# Fitting a nanobody to a pair of helices

How does a binder grip a surface where small nonpolar side chains lie among charged ones? This site on 4a-hydroxytetrahydrobiopterin dehydratase, from an Actinomycetes bacterium, spans two helices and their adjoining loops. Covering its alanines, valine and leucines means also approaching glutamates, aspartates, an arginine and a lysine.

Target sequence: MSSAAPLSHEVIDAALADSPWVRDGDVMTLTKTCGSFPESLGFVVAVGAIAESLDHHPDIAIAYTKVTLRVSTHDAGALTEKDLELAARVDKLA

Starting nanobody (VHH): QVQLQESGGGSVQPGGSLTLSCAASGYINDDYIVGWFRQAPGKENEGVAAINILKNKTTYADSVKGRFTISRDNAKDTVYLRMNSLKPEDTAIYYCASLEHNPRTGEYKEYWGQGTQVTVSS

Computed backbone of the complex, before any changes:
Amino acid sequence: MSSAAPLSHEVIDAALADSPWVRDGDVMTLTKTCGSFPESLGFVVAVGAIAESLDHHPDIAIAYTKVTLRVSTHDAGALTEKDLELAARVDKLA
Amino acid sequence: QVQLQESGGGSVQPGGSLTLSCAASGYINDDYIVGWFRQAPGKENEGVAAINILKNKTTYADSVKGRFTISRDNAKDTVYLRMNSLKPEDTAIYYCASLEHNPRTGEYKEYWGQGTQVTVSS
């Protein structure tokens, strides 16, 4: 399979229009405050399933009801369509 | 298959203007981003501007803000880059590229044009 190619910050920022994800340099970050600790664990499990299916995994931090996701494409040294695919799938979680 | 064709490149003097076009065909849906990139001799590819077609959101590199404008026509398959106040450092091959999102699978597909030369010299 071909490796993912770097995307420009301009393309990434345009793709993230109306998304809760934010770009800082070559990292995309999502912070979500859930209504309860079980909800935050459920969200983390759902994100994990998406990450496994894409073979592309964010860093996940959970502090009680606050979940922070950070993702980049390390072997490209940049953001790629893999990061956008993860973000788009996470955004569709109800 | 999506095909992209750039046009509008050429030579101008410093301070001049050009408008580049990126004509596309073959998109399956309206959820895509079109970006303009440039490569000057001996330099890496540099992002210039992008437009999210579905959400009508534009972005610009700092080096071109206030001088360049990205837009689309109402037929939605042509994207323009209007370049004003051109400088010698804007000399490069300009490429359009697009990133089409498949909302069913979550996949993004990338398409590239052939490039068009812009030369700014006295």
């Amino acid at each position: 399979m071909s490796s993912a190619a770097p995307l420009s910050h301009e393309v990434i920022d345009a793709a993230l229009a109306d998304s809760p994800w934010v770009r800082d340099g070559d990292v995309m970050t999502l912070t979500k405050t859930c209504g309860s600790f079980p909800e935050s664990l459920g969200f983390v499990v759902a994100v994990g399933a998406i990450a496994e299916s894409l073979d592309h995994h964010p860093d996940i931090a959970i502090a009680y009801t606050k979940v922070t996701l950070r993702v980049s494409t390390h072997d490209a040294g940049a953001l790629t369509e893999k990061d956008l695919e993860l973000a788009a799938r996470v955004d569709k979680l109800a | 298959q999506v095909q992209l064709q750039e046009s509008g490149g050429g030579s101008v003097q410093p301070g001049g203007s050009l408008t580049l076009s990126c004509a596309a065909s073959g998109y399956i849906n309206d959820d895509y981003i079109v970006g303009w990139f440039r490569q000057a001799p001996g330099k890496e590819n540099e992002g210039v501007a992008a437009i999210n077609i579905l959400k009508n959101k534009t972005t610009y590199a700092d080096s071109v803000k206030g001088r360049f404008t990205i837009s689309r026509d109402n037929a939605k398959d042509t994207v323009y880059l209007r370049m004003n106040s051109l400088k010698p450092e804007d000399t490069a091959i300009y490429y359009c590229a697009s990133l089409e999102h498949n909302p069913r699978t979550g996949e993004y597909k990338e398409y590239w044009g052939q490039g068009t030369q812009v030369t700014v010299s006295s």

Every structure and every effect on binding here comes from computational prediction, not measurement. Residues are numbered sequentially along each chain, without an antibody numbering scheme. Each step alters the running best, initially the starting nanobody.

## The two helical faces

Q: Binder Ala50, in CDR2, rests against target Glu10 and Val11. Is the nanobody predicted to bind better with A50F?

A: No, far worse, and no reliable pose emerges. A phenyl ring probably cannot fit where a methyl group meets the helix. The starting design stays.

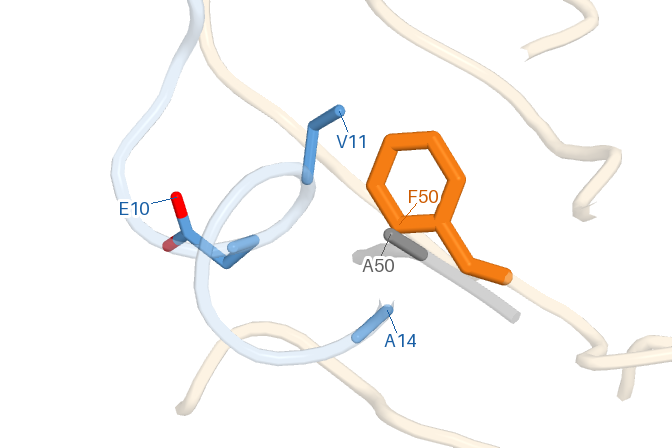
A50F beside target Glu10, Val11 and Ala14, with the old side chain gray, the new one orange and target residues blue. Here and below, any dashes link polar atoms that lie close in one sampled model; the text counts only contacts that most of the models share.

Q: Binder Ile33, in CDR1, covers target Val11, Ala14 and Ala15, while Gly106, in CDR3, grazes target Glu85. How does predicted affinity change with I33V and G106L?

A: It rises, and both substitutions enter the running best. Val33 keeps the same partners, Leu106 reaches target Ala88, Arg89 and Lys92, and binder Thr105 gains a backbone hydrogen bond to that arginine. Leucine plausibly helps by covering the alanine and the hydrocarbon stems of the charged residues, though neither substitution is tested alone.

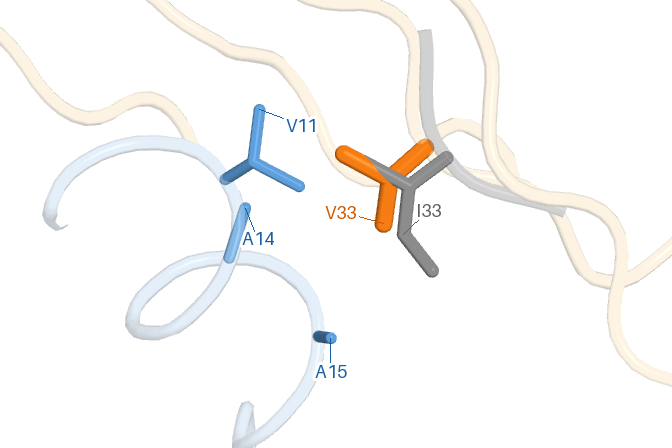
I33V beside target Val11, Ala14 and Ala15.

Q: Binder Ala50 meets target Glu10 and Val11, and binder Leu106 lies on target Ala88, Arg89 and Lys92. Can a variant with A50G and L106H out-bind the running best in the prediction?

A: No, it falls far short and cannot be placed with confidence. Losing the methyl group, making position 106 more polar, or both could be responsible.

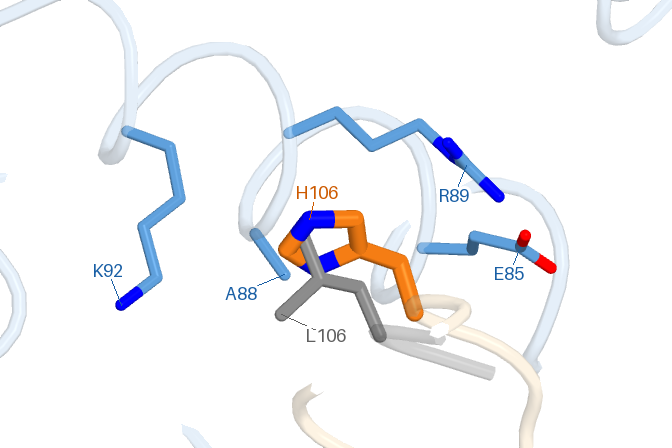
L106H, overlaid on the earlier design's pose, with target Glu85, Ala88, Arg89 and Lys92.

Q: Binder Thr105 hydrogen-bonds through its backbone to target Arg89. Does the T105Q variant lose predicted affinity?

A: Yes, a great deal. Gln105 only brushes the arginine, and the bond is gone. Threonine's branched side chain may hold the loop in a shape that presents its backbone to the target.

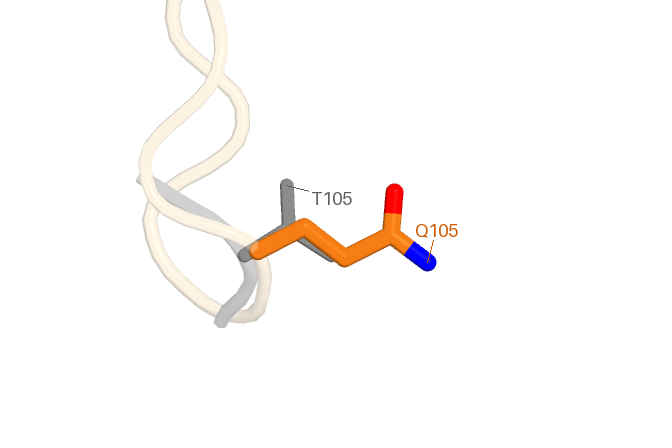
T105Q, with no target residue close enough to draw.

## Around the target's N-terminus, Glu81 and Glu85

Q: Binder Glu110, in CDR3, sits near target Glu81, another negative charge. Imagine a version differing from the running best only by E110R. How would its predicted affinity compare?

A: It is higher, and E110R is carried forward. Arg110 forms a salt bridge with target Glu81, lies against Ala5 and Leu7, and hydrogen-bonds to the Ala5 backbone. Turning repulsion into attraction, with added packing, likely explains the gain.

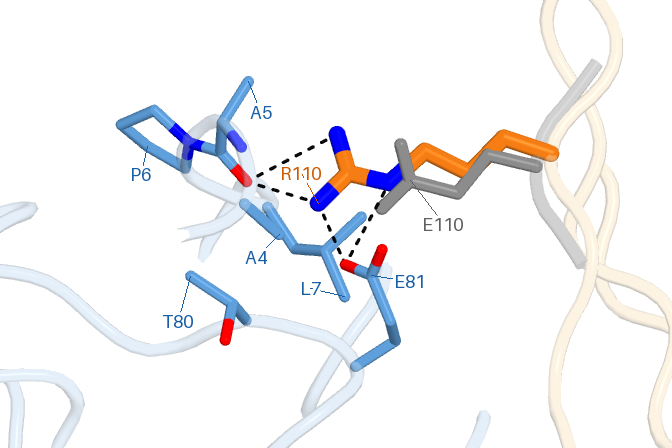
E110R among target Ala4, Ala5, Pro6, Leu7, Thr80 and Glu81.

Q: Binder Val33 covers target Val11, Ala14 and Ala15, and binder Arg110 engages target Ala5, Leu7 and Glu81. Do V33T and R110G strengthen modelled binding?

A: No, it weakens. Thr33 keeps only Val11, and Gly110 hardly reaches Glu81. Binder Leu99 picks up target Val11, but binder Asn52 loses its hydrogen bond to target Ala14. Both the missing salt bridge and the thinner packing may contribute.

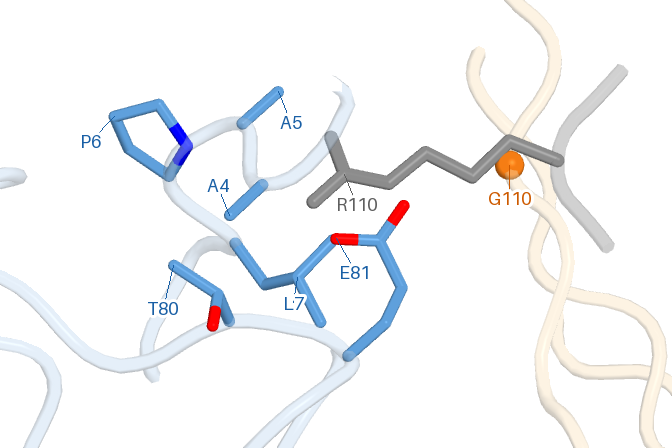
R110G among target Ala4, Ala5, Pro6, Leu7, Thr80 and Glu81.

Q: Binder Glu107 makes only glancing contact with target Glu85. Is binding predicted to be better with E107Y?

A: No, about the same, so Glu107 stays. Tyr107 does settle against Glu85, but that extra contact apparently adds little.

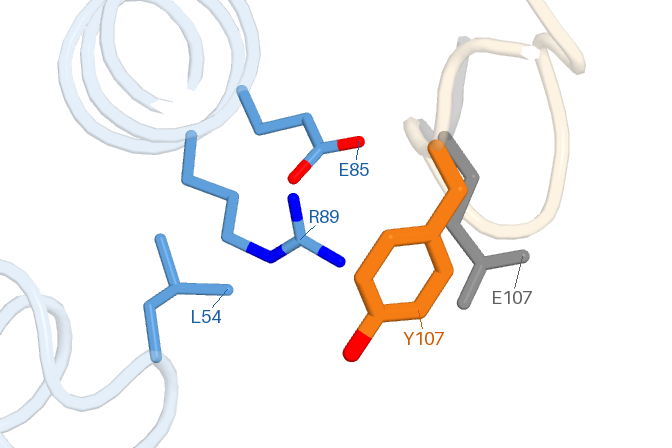
E107Y with target Leu54, Glu85 and Arg89.

## CDR2 and the edges of the site

Q: Binder Ile51 scarcely contacts target Ala14. What happens to predicted affinity with I51V?

A: It holds steady, and the running best is unchanged. Val51 is just as peripheral, which probably explains why losing one carbon matters so little.

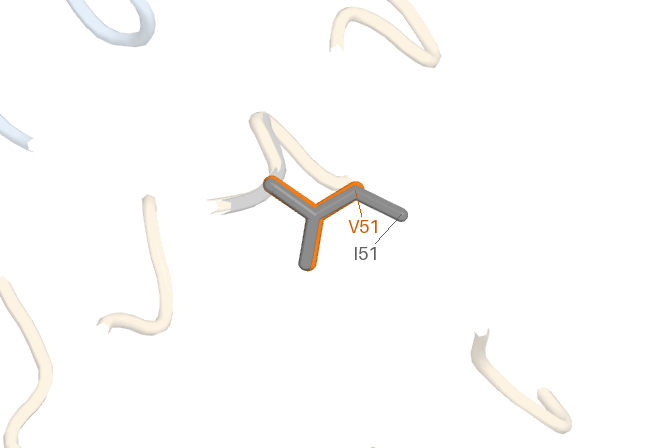
I51V, with no target residue near enough to show.

Q: Binder Lys55 touches target Ala17 and Asp18 and hydrogen-bonds to the Ala17 backbone, while binder Arg110 holds target Ala5, Leu7 and Glu81. Can a variant with K55R and R110K out-bind the running best?

A: No, the prediction is a tie, and neither is kept. Arg55 trades the hydrogen bond for a salt bridge with Asp18. Lys110 still pairs with Glu81 and bonds to the backbones of target Ser3 and Ala5, while binder Leu99 gains target Leu7 and Val11. Either long, positive side chain seems to serve at these positions.

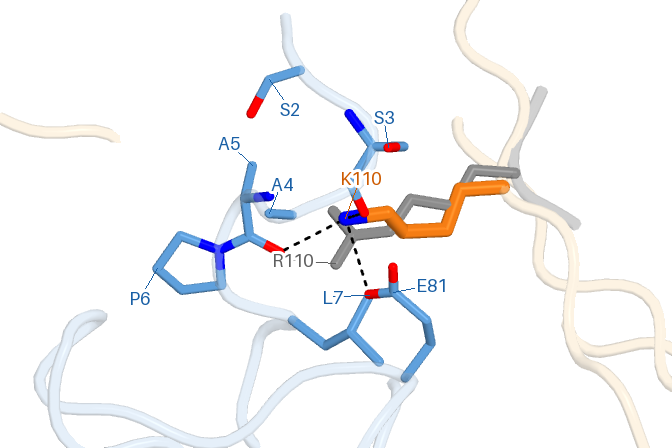
R110K beside target Ser2 through Leu7 and Glu81.

## The Leu84 and Ala14 patches

Q: Binder Tyr108, in CDR3, lies across target Glu81, Leu84 and Glu85. Does the Y108N variant lose predicted affinity?

A: Yes, heavily, and no dependable pose remains. Small, polar asparagine presumably cannot replace a broad ring over the leucine and the glutamate stems.

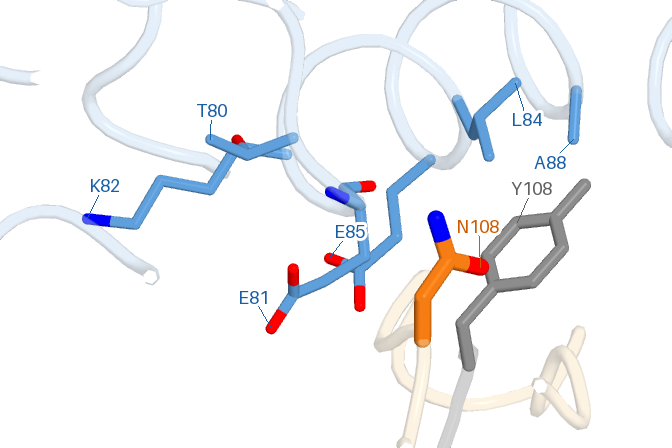
Y108N, overlaid on the earlier design's pose, near target Glu81, Leu84, Glu85 and Ala88.

Q: Binder Leu106 covers target Ala88, Arg89 and Lys92, and binder Tyr108 covers target Glu81, Leu84 and Glu85. Imagine changing only L106M and Y108M. How would predicted affinity compare?

A: It is lower. Both methionines keep those partners, and Met108 makes a backbone hydrogen bond to Glu85, so the contacts do not explain the drop. Flexible chains may simply fit less firmly.

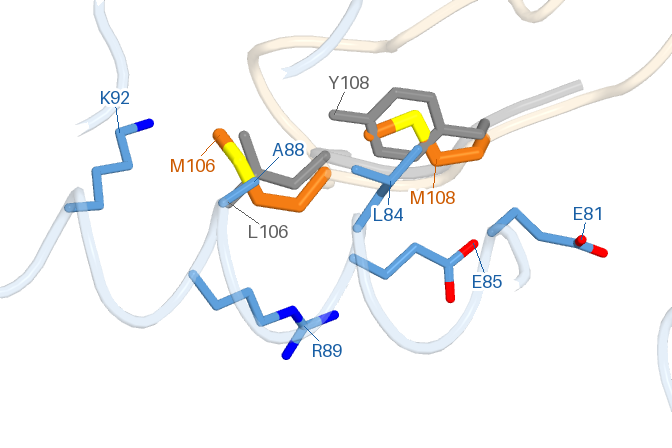
Y108M and L106M with target Glu81, Leu84, Glu85, Ala88, Arg89 and Lys92.

Q: Binder Thr59, in CDR2, nestles against target Glu10, Asp13 and Ala14 and hydrogen-bonds to the Glu10 backbone. Does T59W strengthen predicted binding?

A: No, it becomes much weaker. Trp59 extends to target Ala17 but loses the hydrogen bond. Binder Lys55 no longer packs against that alanine, and binder Thr105 loses its bond to target Arg89, suggesting that the bulky ring disturbs the wider fit.

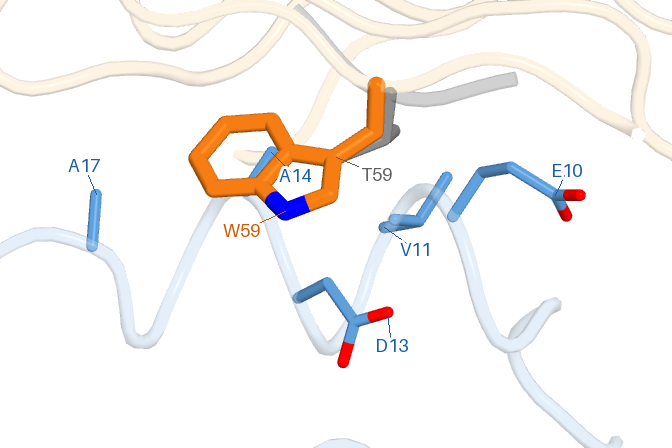
T59W beside target Glu10, Val11, Asp13, Ala14 and Ala17.

Q: Binder Tyr108 spans target Glu81, Leu84 and Glu85. Is the nanobody expected to bind better with Y108V?

A: No, worse. Val108 touches the same residues, probably over less area. Binder Leu106 loses target Ala88, and new contacts from binder Leu99 to target Leu7 and Val11 apparently do not compensate.

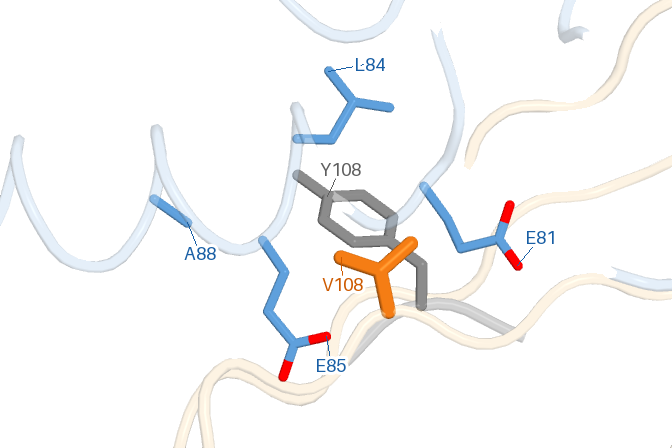
Y108V with target Glu81, Leu84, Glu85 and Ala88.

Q: Binder Asn52 leans on target Ala14 and hydrogen-bonds to its backbone. How does predicted affinity respond to N52S?

A: It stays level, and Asn52 is retained. Ser52 keeps the packing without the bond, while binder Lys55 gains one to the backbone of target Ala15, perhaps offsetting the loss.

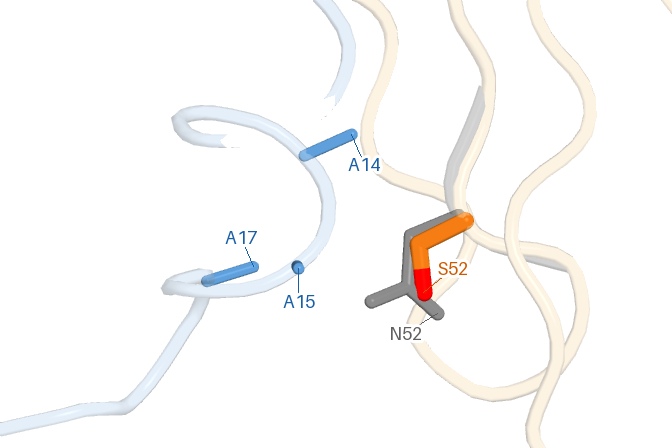
N52S beside target Ala14, Ala15 and Ala17.

## The acidic side chains along both faces

Q: Binder Glu107 skims target Glu85, and binder Tyr108 rests on target Glu81, Leu84 and Glu85. Can a variant with E107D and Y108F out-bind the running best?

A: No, it ties in the prediction and is set aside. Asp107 forms a salt bridge with target Arg89 but sits near the like charge of Glu85. Phe108 covers Leu84 and Glu85, with a backbone hydrogen bond to the latter. The ring seems to matter more than the hydroxyl, although the two substitutions could mask each other.

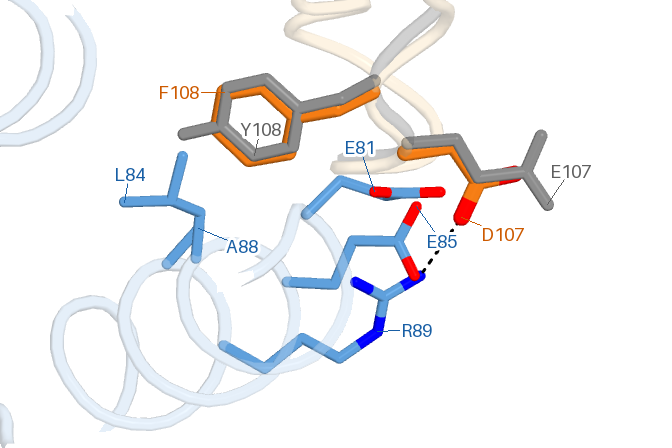
Y108F and E107D with target Glu81, Leu84, Glu85, Ala88 and Arg89.

Q: Binder Lys55 bonds to the backbone of target Ala17 and lies against Asp18. Does the K55D variant lose predicted affinity?

A: Yes, sharply, leaving no trustworthy pose. Aspartate cannot donate that hydrogen bond and is likely repelled by target Asp18.

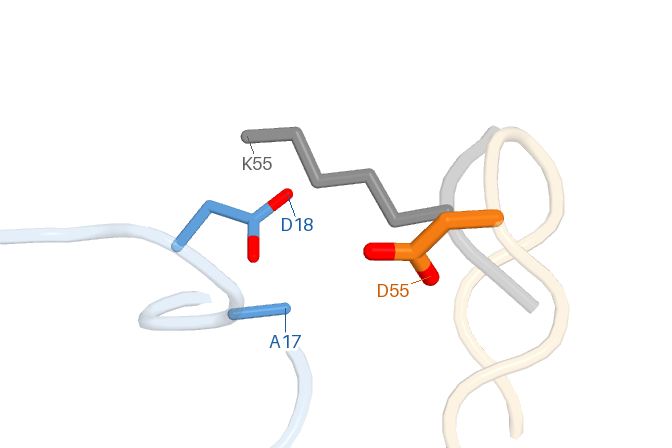
K55D, overlaid on the earlier design's pose, with target Ala17 and Asp18.

Q: Binder Ala50 faces target Glu10 and Val11, and binder Thr59 meets target Glu10, Asp13 and Ala14. Imagine a version with only A50E and T59D added. How would its predicted affinity compare?

A: It is far lower, and its placement is uncertain. Two new carboxylates near target Glu10 and Asp13 probably bring repulsion, and Glu50 may also be crowded, but their effects cannot be separated.

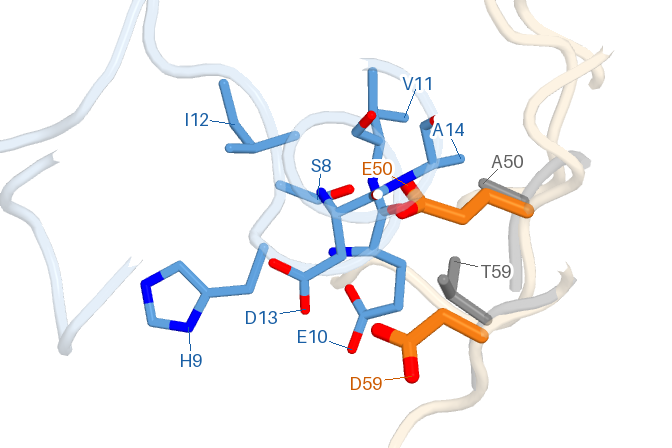
T59D and A50E, overlaid on the earlier design's pose, beside target Ser8 through Ala14.

Q: Binder His101 lightly brushes target Ala88, and binder Tyr108 covers target Glu81, Leu84 and Glu85. Do H101V and Y108A strengthen computed binding?

A: No, it gets much weaker. Val101 remains marginal, while Ala108 keeps both glutamates, with a backbone hydrogen bond to Glu85, but loses Leu84. Blaming the missing ring would fit the other steps at position 108, though H101V may contribute.

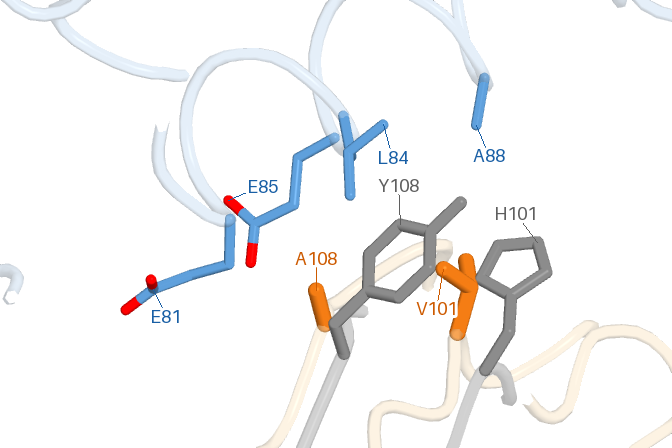
Y108A and H101V with target Glu81, Leu84, Glu85 and Ala88.

## The whole interface

The overall best design carries I33V, G106L and E110R. It is predicted to bind far better than the start, with a confidently modelled interface.

Final sequence: QVQLQESGGGSVQPGGSLTLSCAASGYINDDYVVGWFRQAPGKENEGVAAINILKNKTTYADSVKGRFTISRDNAKDTVYLRMNSLKPEDTAIYYCASLEHNPRTLEYKRYWGQGTQVTVSS

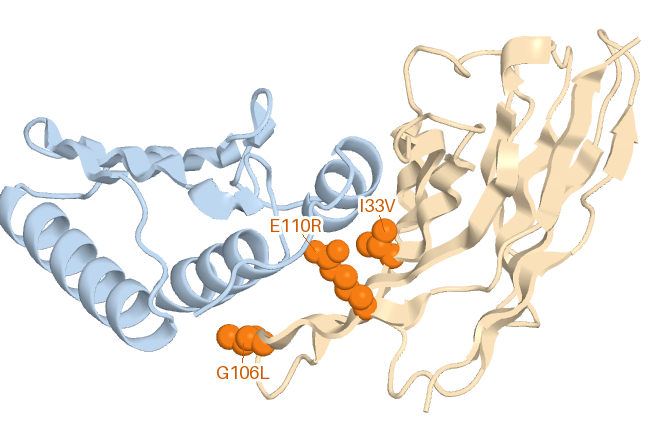
The final complex, with the target pale blue, the binder pale orange and side chains that differ from the start as orange spheres.

Along the target helix bearing Val11 and Ala14, the predictions favor compact binder residues: valine at 33, alanine at 50 and a hydrogen-bonding threonine at 59, supported by framework Phe37 and Ala61. Against the other helix, they favor an aromatic ring at binder position 108 over target Leu84, with leucine at 106 and threonine at 105. At the edges, they favor long, positive side chains at binder positions 55 and 110, facing target Asp18 and Glu81.

The predictions argue against bulky rings at 50 or 59, glutamine at 105, removing the ring at 108, and acidic side chains at 55 or 110, and probably at 50 or 59 too.